# Mutating a minibinder, one trial at a time

The target is the Activator of Hsp90 ATPase homologue 1/2-like C-terminal domain-containing protein.

Target sequence: MELHQDIVRREVVLDADLDTAWSALASADGLQTWLAESVDVEIAPGAKGTITDHDGVVRDATVEEVVPGRRVALRWAASGHEPTVVDLTLEPLGDDRTRLVVVEVPAAVVHAVSTQLVIAGTSAFRGPALVAA

Starting binder sequence: SFEEVRELVEEILEQFDEEEREELEEEFEEFLEELEEADEETRERLARRISMFFRLWKIRMYISGAEAKGQFRRKFRRFIRRQ

This is the structural model for those sequences.
Amino acid sequence: MELHQDIVRREVVLDADLDTAWSALASADGLQTWLAESVDVEIAPGAKGTITDHDGVVRDATVEEVVPGRRVALRWAASGHEPTVVDLTLEPLGDDRTRLVVVEVPAAVVHAVSTQLVIAGTSAFRGPALVAA
Amino acid sequence: SFEEVRELVEEILEQFDEEEREELEEEFEEFLEELEEADEETRERLARRISMFFRLWKIRMYISGAEAKGQFRRKFRRFIRRQ
């Protein structure tokens, strides 16, 4: 039996301008306010470290991409589990509001020529999403 | 805005079981009363920061609800104290 991991995409509008919203993503302190119990990795491209989830599970993490003021991509995995990529993207909306888009996708899916899958899907080009959902 | 905070409180409460919801609701009511007692400028500033915190947690609990819910109250209290 083949198991397919789900792709998760969620968005929310934050009552914050872009700079303030970016502070929630741009540092370990910002991310551990909400994303995880603790974040022990510098939010800089290529940085490696650990992120301890709210349930105490420790994940090895690599920061794959940082676009200042716009995007952070994390690759992470718990011991013995398949890695996923979490993509956090900000879109300024004006009027001191910012949209946050969170996408989590299996790392294997991203590697399998995800550019073609994203182009064929109905999702935004900010992160991979599979039409098969 | 303060009205948006009240709406978000209801949305957060929907994530919890009825028993947990009642306890959390009392904590939110106490917080909202303190917020109402603040002057208008302070209330609007805190409302914006709290609104962002709640919206981030709304996504976090959606992604991995069981684990995140267990930590929400502690993180909320910590966040409030630092404001």
């Amino acid at each position: 039996m083949e198991l397919h991991q789900d792709i998760v995409r969620r968005e929310v509008v934050l009552d914050a301008d872009l700079d303030t919203a970016w502070s929630a993503l741009a540092s370990a302190d910002g991310l551990q306010t909400w994303l995880a119990e603790s974040v022990d990795v510098e939010i800089a491209p290529g940085a490696k470290g650990t992120i301890t989830d709210h349930d105490g599970v420790v994940r090895d993490a690599t920061v794959e991409e940082v676009v200042p003021g716009r995007r952070v991509a994390l690759r992470w995995a718990a011991s013995g589990h398949e890695p996923t990529v979490v993509d956090l993207t900000l879109e300024p909306l004006g009027d001191d509001r910012t949209r946050l888009v969170v996408v989590e996708v299996p790392a294997a899916v991203v590697h399998a020529v995800s550019t073609q899958l994203v182009i064929a899907g109905t999702s935004a080009f900010r992160g991979p999403a599979l039409v098969a959902a | 805005s303060f009205e948006e905070v009240r709406e978000l409180v209801e949305e957060i409460l929907e994530q919890f079981d009825e028993e947990e919801r009642e306890e959390l609701e009392e904590e939110f009511e106490e917080f909202l009363e303190e917020l109402e007692e603040a002057d208008e400028e302070t209330r609007e500033r805190l409302a914006r920061r709290i609104s962002m915190f709640f919206r981030l947690w709304k996504i976090r609990m959606y992604i991995s609800g069981a684990e995140a819910k267990g930590q929400f109250r502690r993180k909320f209290r910590r966040f409030i104290r630092r404001q």

All structures and binding effects here come from computation, not measurement.

## Trial 1

The binder's Arg60 lies against target Trp34, Leu35 and His54, hydrogen-bonds to the Leu35 backbone and forms a salt bridge with Asp53. Binder Tyr62 touches and hydrogen-bonds to target Arg10. What do R60W and Y62Q do to binding?

They weaken predicted binding, and the variant has no reliable pose. Tryptophan cannot keep the salt bridge, though either mutation could be responsible.

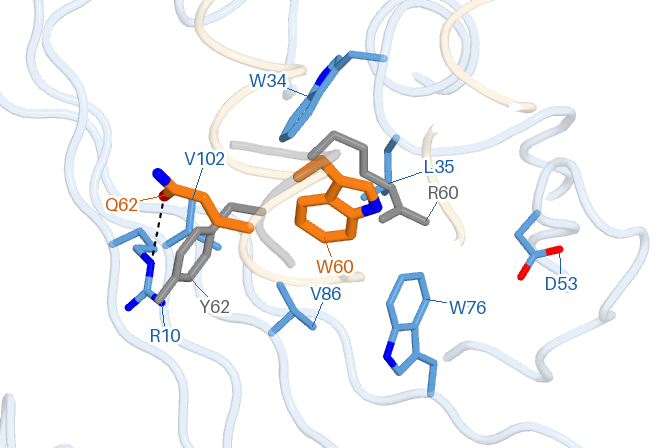
R60W and Y62Q near target Arg10, Trp34 and Asp53, with old side chains gray, new ones orange and target residues blue. Here and below, any dashes link polar atoms that lie close in one sampled model; only those that persist from model to model count as bonds in the text.

## Trial 2

Binder Lys75 rests on target Glu37 and hydrogen-bonds to the backbones of Gln32 and Glu37. Would you keep K75R or drop it?

Drop it; predicted binding suffers. The new contacts are uncertain, but the charge is unchanged, so arginine's broader tip may fit these backbone groups less well.

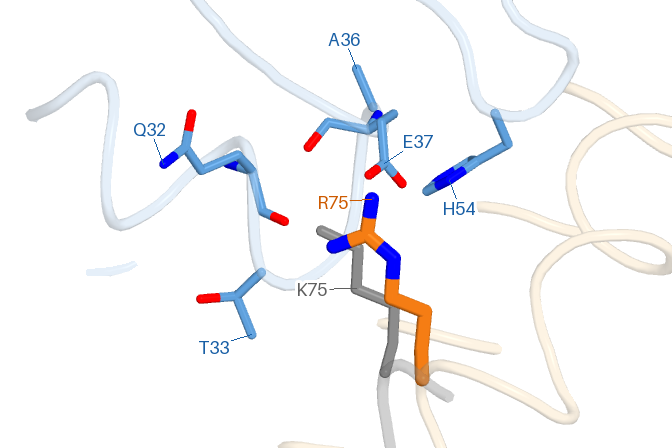
K75R laid onto the earlier pose, near target Gln32 and Glu37.

## Trial 3

Binder Arg55 touches target Val12 and Leu14, hydrogen-bonds to the Val13 backbone and pairs with Asp15. Binder Leu56 sits against target Leu14 and Trp34. Do R55I and L56I affect binding?

They seem to: modelled binding weakens, and no clear placement emerges. Lost polar contacts may matter, as may putting two β-branched residues in a helix.

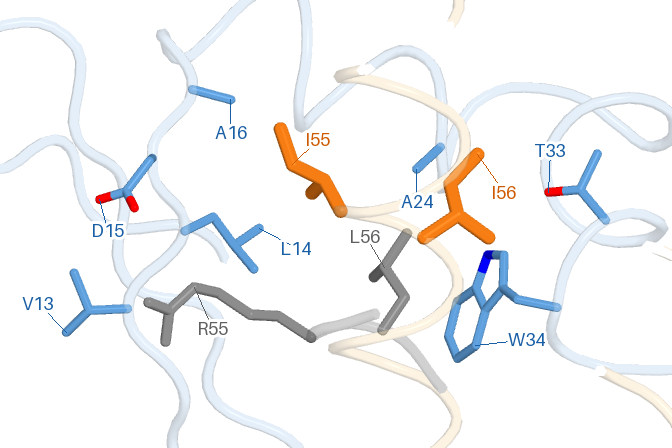
R55I and L56I near target Leu14, Asp15 and Trp34.

## Trial 4

Binder Met52 contacts target Leu14 and Thr20, while binder Leu56 meets Leu14 and Trp34. Would M52G with L56F bind better or worse than the best design so far?

Worse, by prediction, with the pose unresolved. Glycine gives up packing and loosens helices, and phenylalanine may crowd its neighbors; either could contribute.

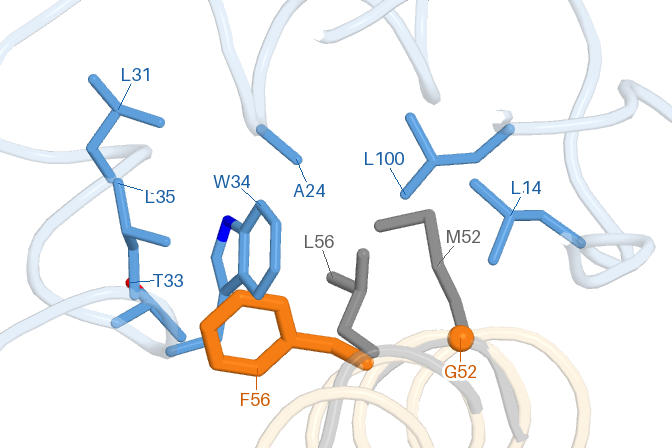
M52G and L56F laid onto the earlier pose, near target Leu14 and Trp34.

## Trial 5

Binder Arg74 forms a salt bridge with target Glu37. What does R74H do to binding?

It weakens computed binding. There is no dependable structure to inspect, but histidine, shorter and mostly uncharged, probably cannot replace the bridge.

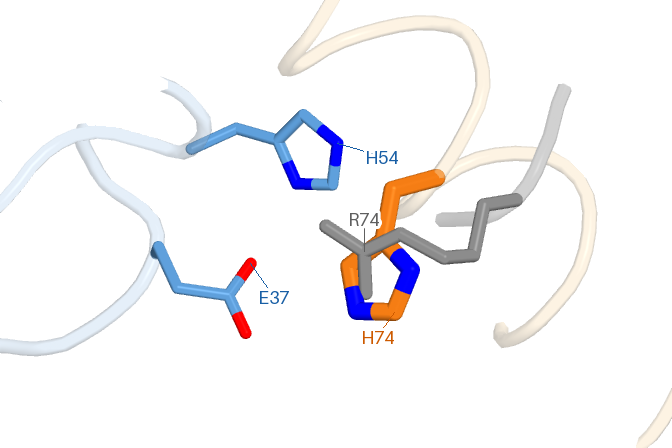
R74H near target Glu37 and His54.

## Trial 6

Binder Glu4 sits near the like charge of target Asp15, and binder Leu56 touches target Leu14 and Trp34. Would you keep E4Q with L56V?

Drop the pair; binding is expected to suffer, and the pose is uncertain. Valine's shorter reach may cost more than removing the repulsion gains, though neither mutation is tested alone.

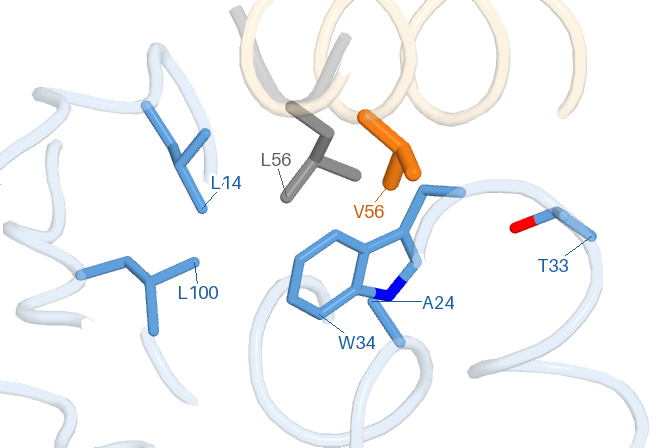
L56V near target Leu14, Ala24 and Trp34.

## Trial 7

Binder Leu56 leans on target Leu14 and Trp34, and binder Lys75 hydrogen-bonds to the target backbone at Gln32 and Glu37. Do L56Y and K75V affect binding?

Apparently so: predicted binding weakens, with no convincing pose. Valine's side chain cannot make hydrogen bonds, and tyrosine may be too bulky or polar for leucine's place.

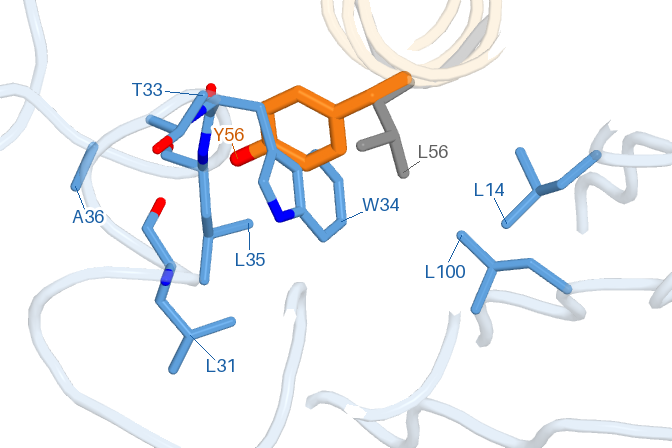
L56Y laid onto the earlier pose, near target Leu14 and Trp34.

## Trial 8

Binder Arg55 covers target Val12 and Leu14 while making polar contacts with Asp15 and the Val13 backbone. Would R55F bind better or worse than the best design so far?

Worse, as modelled. Its contacts cannot be assigned reliably, but a wholly nonpolar ring may be a poor match for this partly polar strand edge.

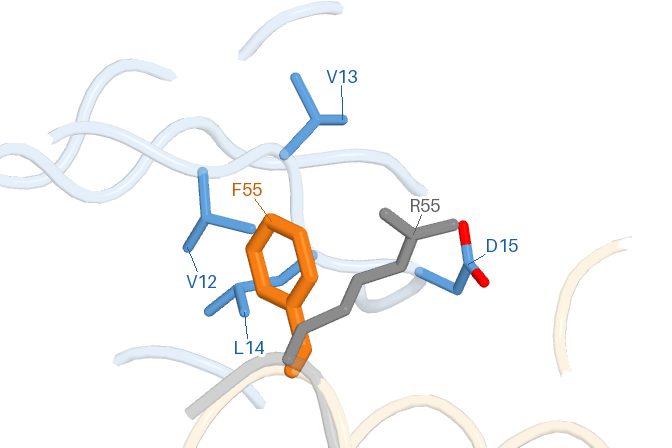
R55F laid onto the earlier pose, near target Val12, Val13, Leu14 and Asp15.

## Trial 9

Binder Ile59 nestles among target Glu11, Val12, Leu100 and Val102, and binder Leu56 meets Leu14 and Trp34. What do L56F and I59T do to binding?

They weaken predicted binding and leave the pose in doubt. Threonine may be too small and polar for this largely hydrophobic patch, but phenylalanine could share the blame. The starting binder remains the best design so far.

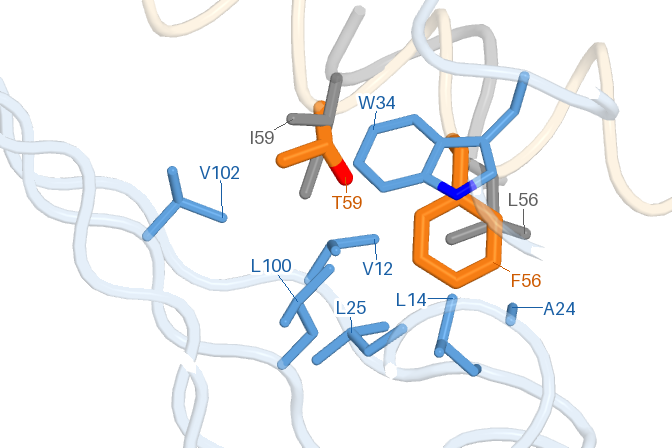
L56F and I59T near target Val12, Trp34, Leu100 and Val102.

## Trial 10

Binder Ile63 touches target Val102, and binder Glu67, in a loop, presses against the similarly charged target Asp55. Would you keep I63M with E67M?

Keep them; predicted binding improves, and both carry forward. Met63 still touches Val102, while Met67 makes no lasting target contact. Binder Arg48 gains contact with target Asp15, and binder Gln71 hydrogen-bonds to the target's His54 backbone, although binder Phe53 and Arg60 lose some packing. Relief of charge repulsion is a plausible reason, but the mutations' shares cannot be separated.

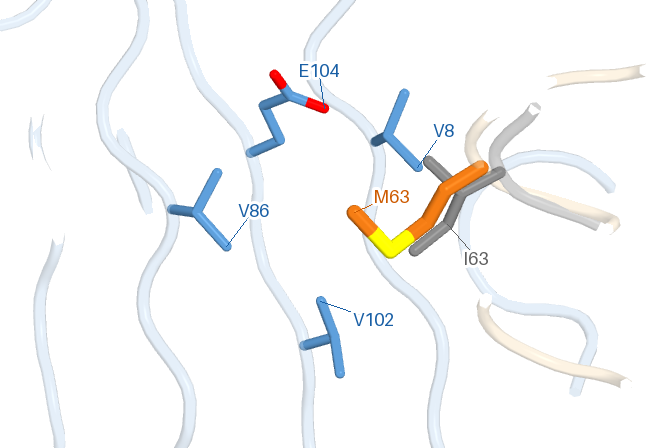
I63M near target Val86, Val102 and Glu104.

## Trial 11

Binder Arg55 now rests on target Val12 and Leu14, and binder Ala68 on target His54. Would R55H with A68P bind better or worse than the best design so far?

Better, by prediction, so both are retained. His55 touches only Val12, Pro68 stays on His54, and binder Ile59 gains contact with target Leu100. Proline may stiffen the loop while histidine keeps a polar group at the strand edge, but the contacts do not settle the cause.

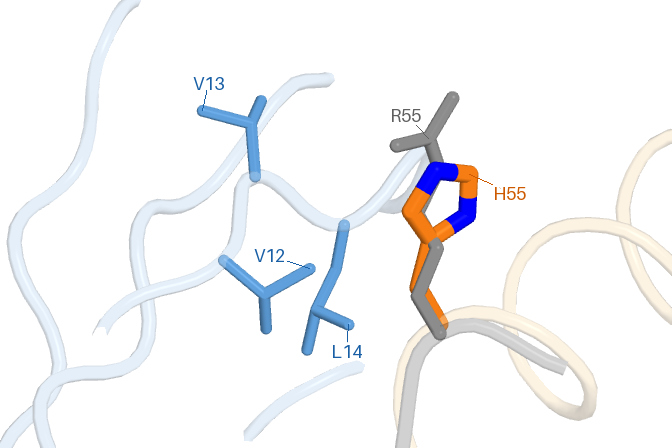
R55H near target Val12, Val13 and Leu14.

## Trial 12

Binder Trp57 lies against target Trp34 and His54 and hydrogen-bonds to the Thr33 backbone. What does W57I do to binding?

It greatly weakens predicted binding, leaving no trustworthy pose. Isoleucine has neither the broad ring nor its NH donor, which suggests that tryptophan anchors the binder through packing and hydrogen bonding.

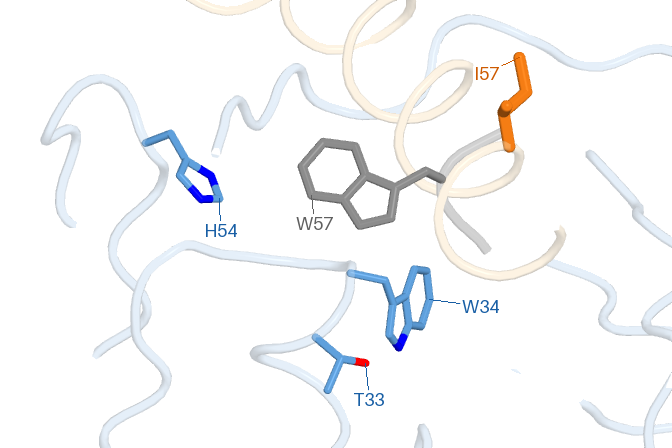
W57I near target Thr33, Trp34 and His54.

## Trial 13

Binder Gln71, on the fourth helix, touches target His54. Would you keep Q71S or drop it?

Keep it; computed binding improves greatly, making this the best design so far. Ser71 preserves the contact and hydrogen-bonds to target Glu37 and His54. Its short side chain probably places a hydroxyl at a suitable distance, with less flexibility to lose on binding.

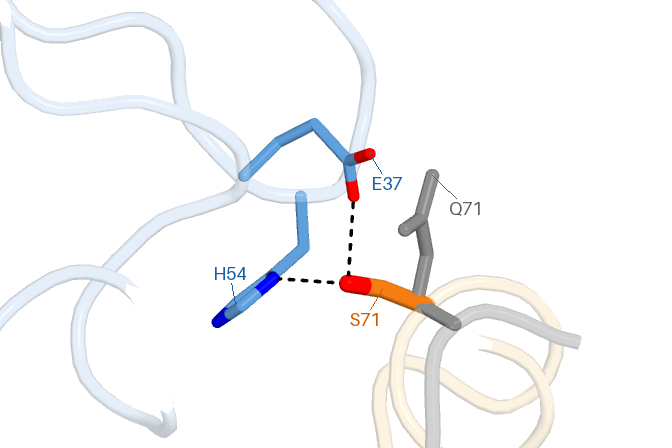
Q71S near target Glu37 and His54.

## Trial 14

Binder Glu10, on the first helix, has no persistent contact with the target. Does E10N affect binding?

It doesn't appear to; predicted binding is about the same, and the mutation is not adopted. Asn10 also stays clear of the target, which likely explains the indifference.

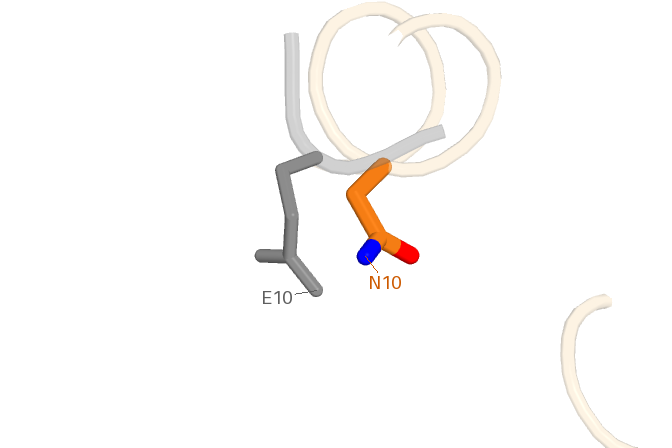
E10N, with no target residue close enough to be drawn.

## Trial 15

Binder His55 touches target Val12, and binder Tyr62 touches target Arg10. Would H55R with Y62E bind better or worse than the best design so far?

Neither; modelled binding is about the same, so His55 and Tyr62 stay. Arg55 adds contact with target Leu14 and a salt bridge to Asp15, and Glu62 still meets Arg10. However, binder Arg48 loses its hydrogen bonds to the target backbone, so gains and losses may cancel.

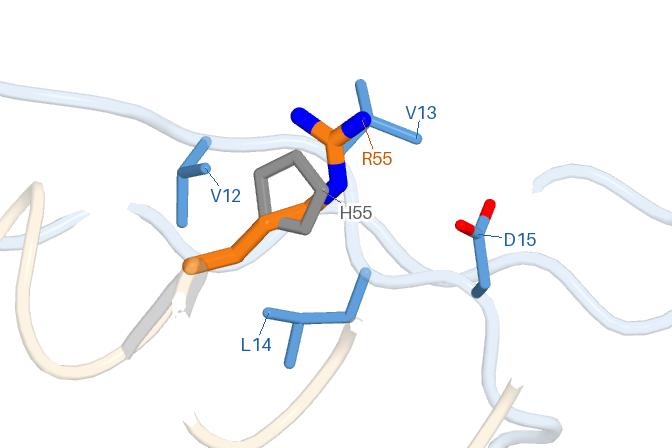
H55R near target Val12, Leu14 and Asp15.

## Trial 16

Binder Arg48 hydrogen-bonds to the backbones of target Asp15 and Asp96, and binder Leu56 fits against target Leu14, Ala24 and Trp34. What do R48Y and L56M do to binding?

They weaken predicted binding. Tyr48 rests on Asp15 without those hydrogen bonds, and Met56 trades Ala24 for target Leu100. The missing bonds, the shifted packing or both may account for the loss.

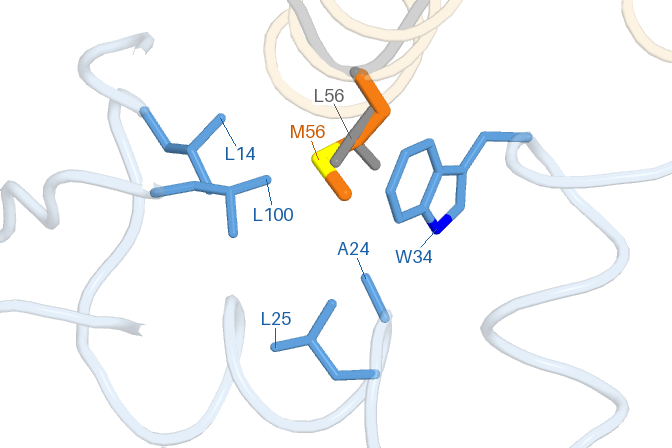
L56M near target Leu14, Ala24, Trp34 and Leu100.

## Trial 17

Binder Glu44, on the third helix, makes no stable target contact. Would you keep E44R or drop it?

Either way; predicted binding hardly shifts, and Glu44 remains. Arg44 finds no steady partner either, so the reversed charge is probably too remote to matter.

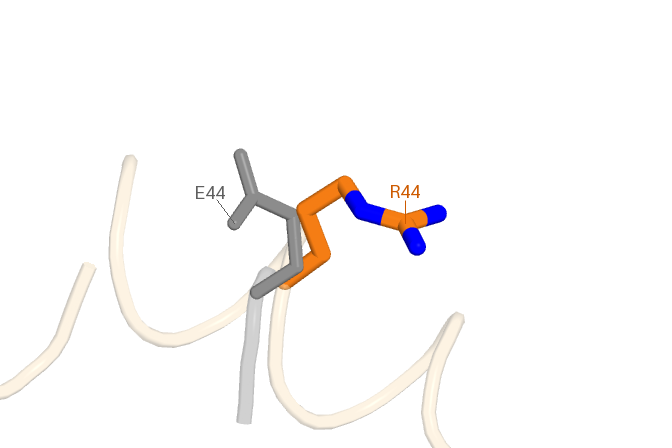
E44R, with no target residue near enough to be drawn.

## Trial 18

Binder Trp57 hydrogen-bonds to the target's Thr33 backbone and touches Trp34 and His54. Binder Ser71 hydrogen-bonds to target Glu37 and His54. Do W57F and S71Y affect binding?

They seem to: predicted binding falls sharply. Phe57 keeps no steady hold on the target, and Tyr71 lies against target Ala36, Glu37 and His54 without serine's hydrogen bonds. Binder Leu56 and Ile59 also lose packing. Both mutations remove hydrogen bonds, so both may contribute.

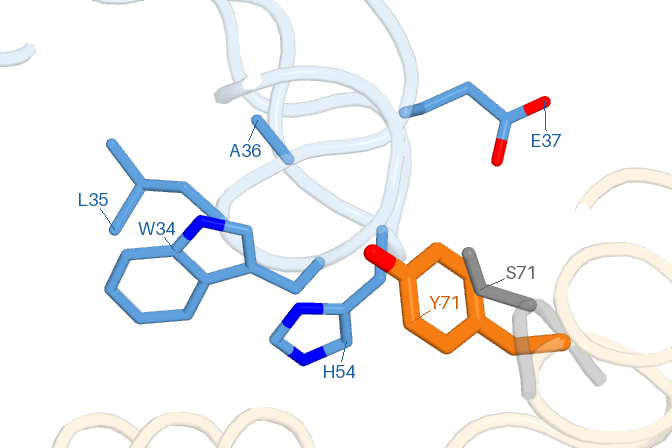
S71Y near target Ala36, Glu37 and His54.

## Trial 19

Binder Trp57 engages target Thr33, Trp34 and His54, while binder Ile59 contacts target Arg10, Glu11, Val12, Trp34, Leu100 and Val102. Would W57I with I59L bind better or worse than the best design so far?

Far worse, as computed, with no credible pose. W57I alone is similarly damaging in trial 12, so losing tryptophan probably suffices; leucine's own effect is unknown.

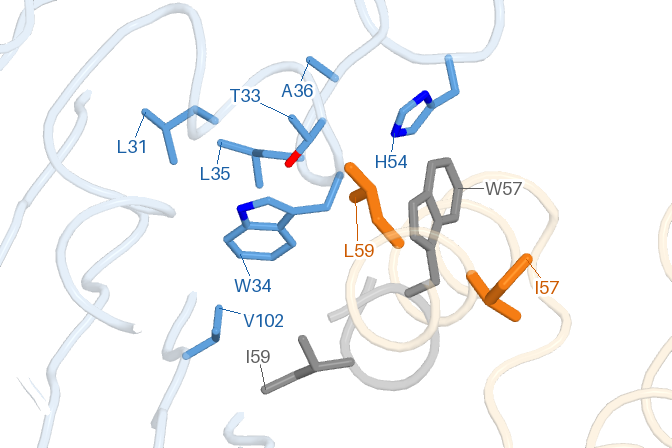
W57I and I59L laid onto the earlier pose, near target Thr33, Trp34, His54 and Val102.

## What this target wants from a binder

The best design overall comes from trial 13. It carries R55H, I63M, E67M, A68P and Q71S, has a confidently modelled interface and is predicted to bind far better than the start.

Final binder sequence: SFEEVRELVEEILEQFDEEEREELEEEFEEFLEELEEADEETRERLARRISMFFHLWKIRMYMSGAMPKGSFRRKFRRFIRRQ

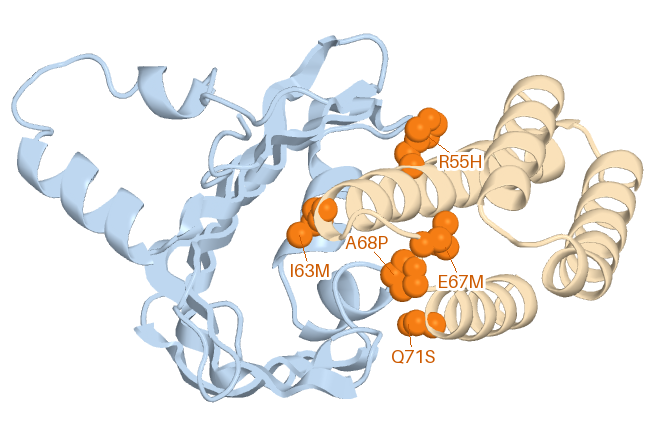
The final complex, with the target pale blue, the binder pale orange and side chains that differ from the start as orange spheres.

The predictions favor a hydrophobic face on the binder's third helix: Trp57 against target Trp34 and His54, with a hydrogen bond to the Thr33 backbone, and binder Leu56, Ile59 and Met63 covering the patch from target Leu14 to Val102. Every replacement of Trp57, Leu56 or Ile59 fares worse, though only Trp57 is changed alone.

Around that face, they favor well-placed polar groups. On the fourth helix these are a small hydroxyl at 71, arginine at 74 and lysine at 75, all engaging target Glu37. Binder Arg48 and Arg60, which bond to the target backbone, also seem worth keeping, as do an uncharged residue at 67 and proline at 68, although that evidence comes from paired mutations. Position 55 accommodates histidine or arginine, while the mutations at 10 and 44 matter little.

The predictions argue against shrinking Trp57, putting a purely nonpolar side chain at 55 or trading hydrogen bonds for bulk, and more tentatively against placing an acidic residue beside target Asp55.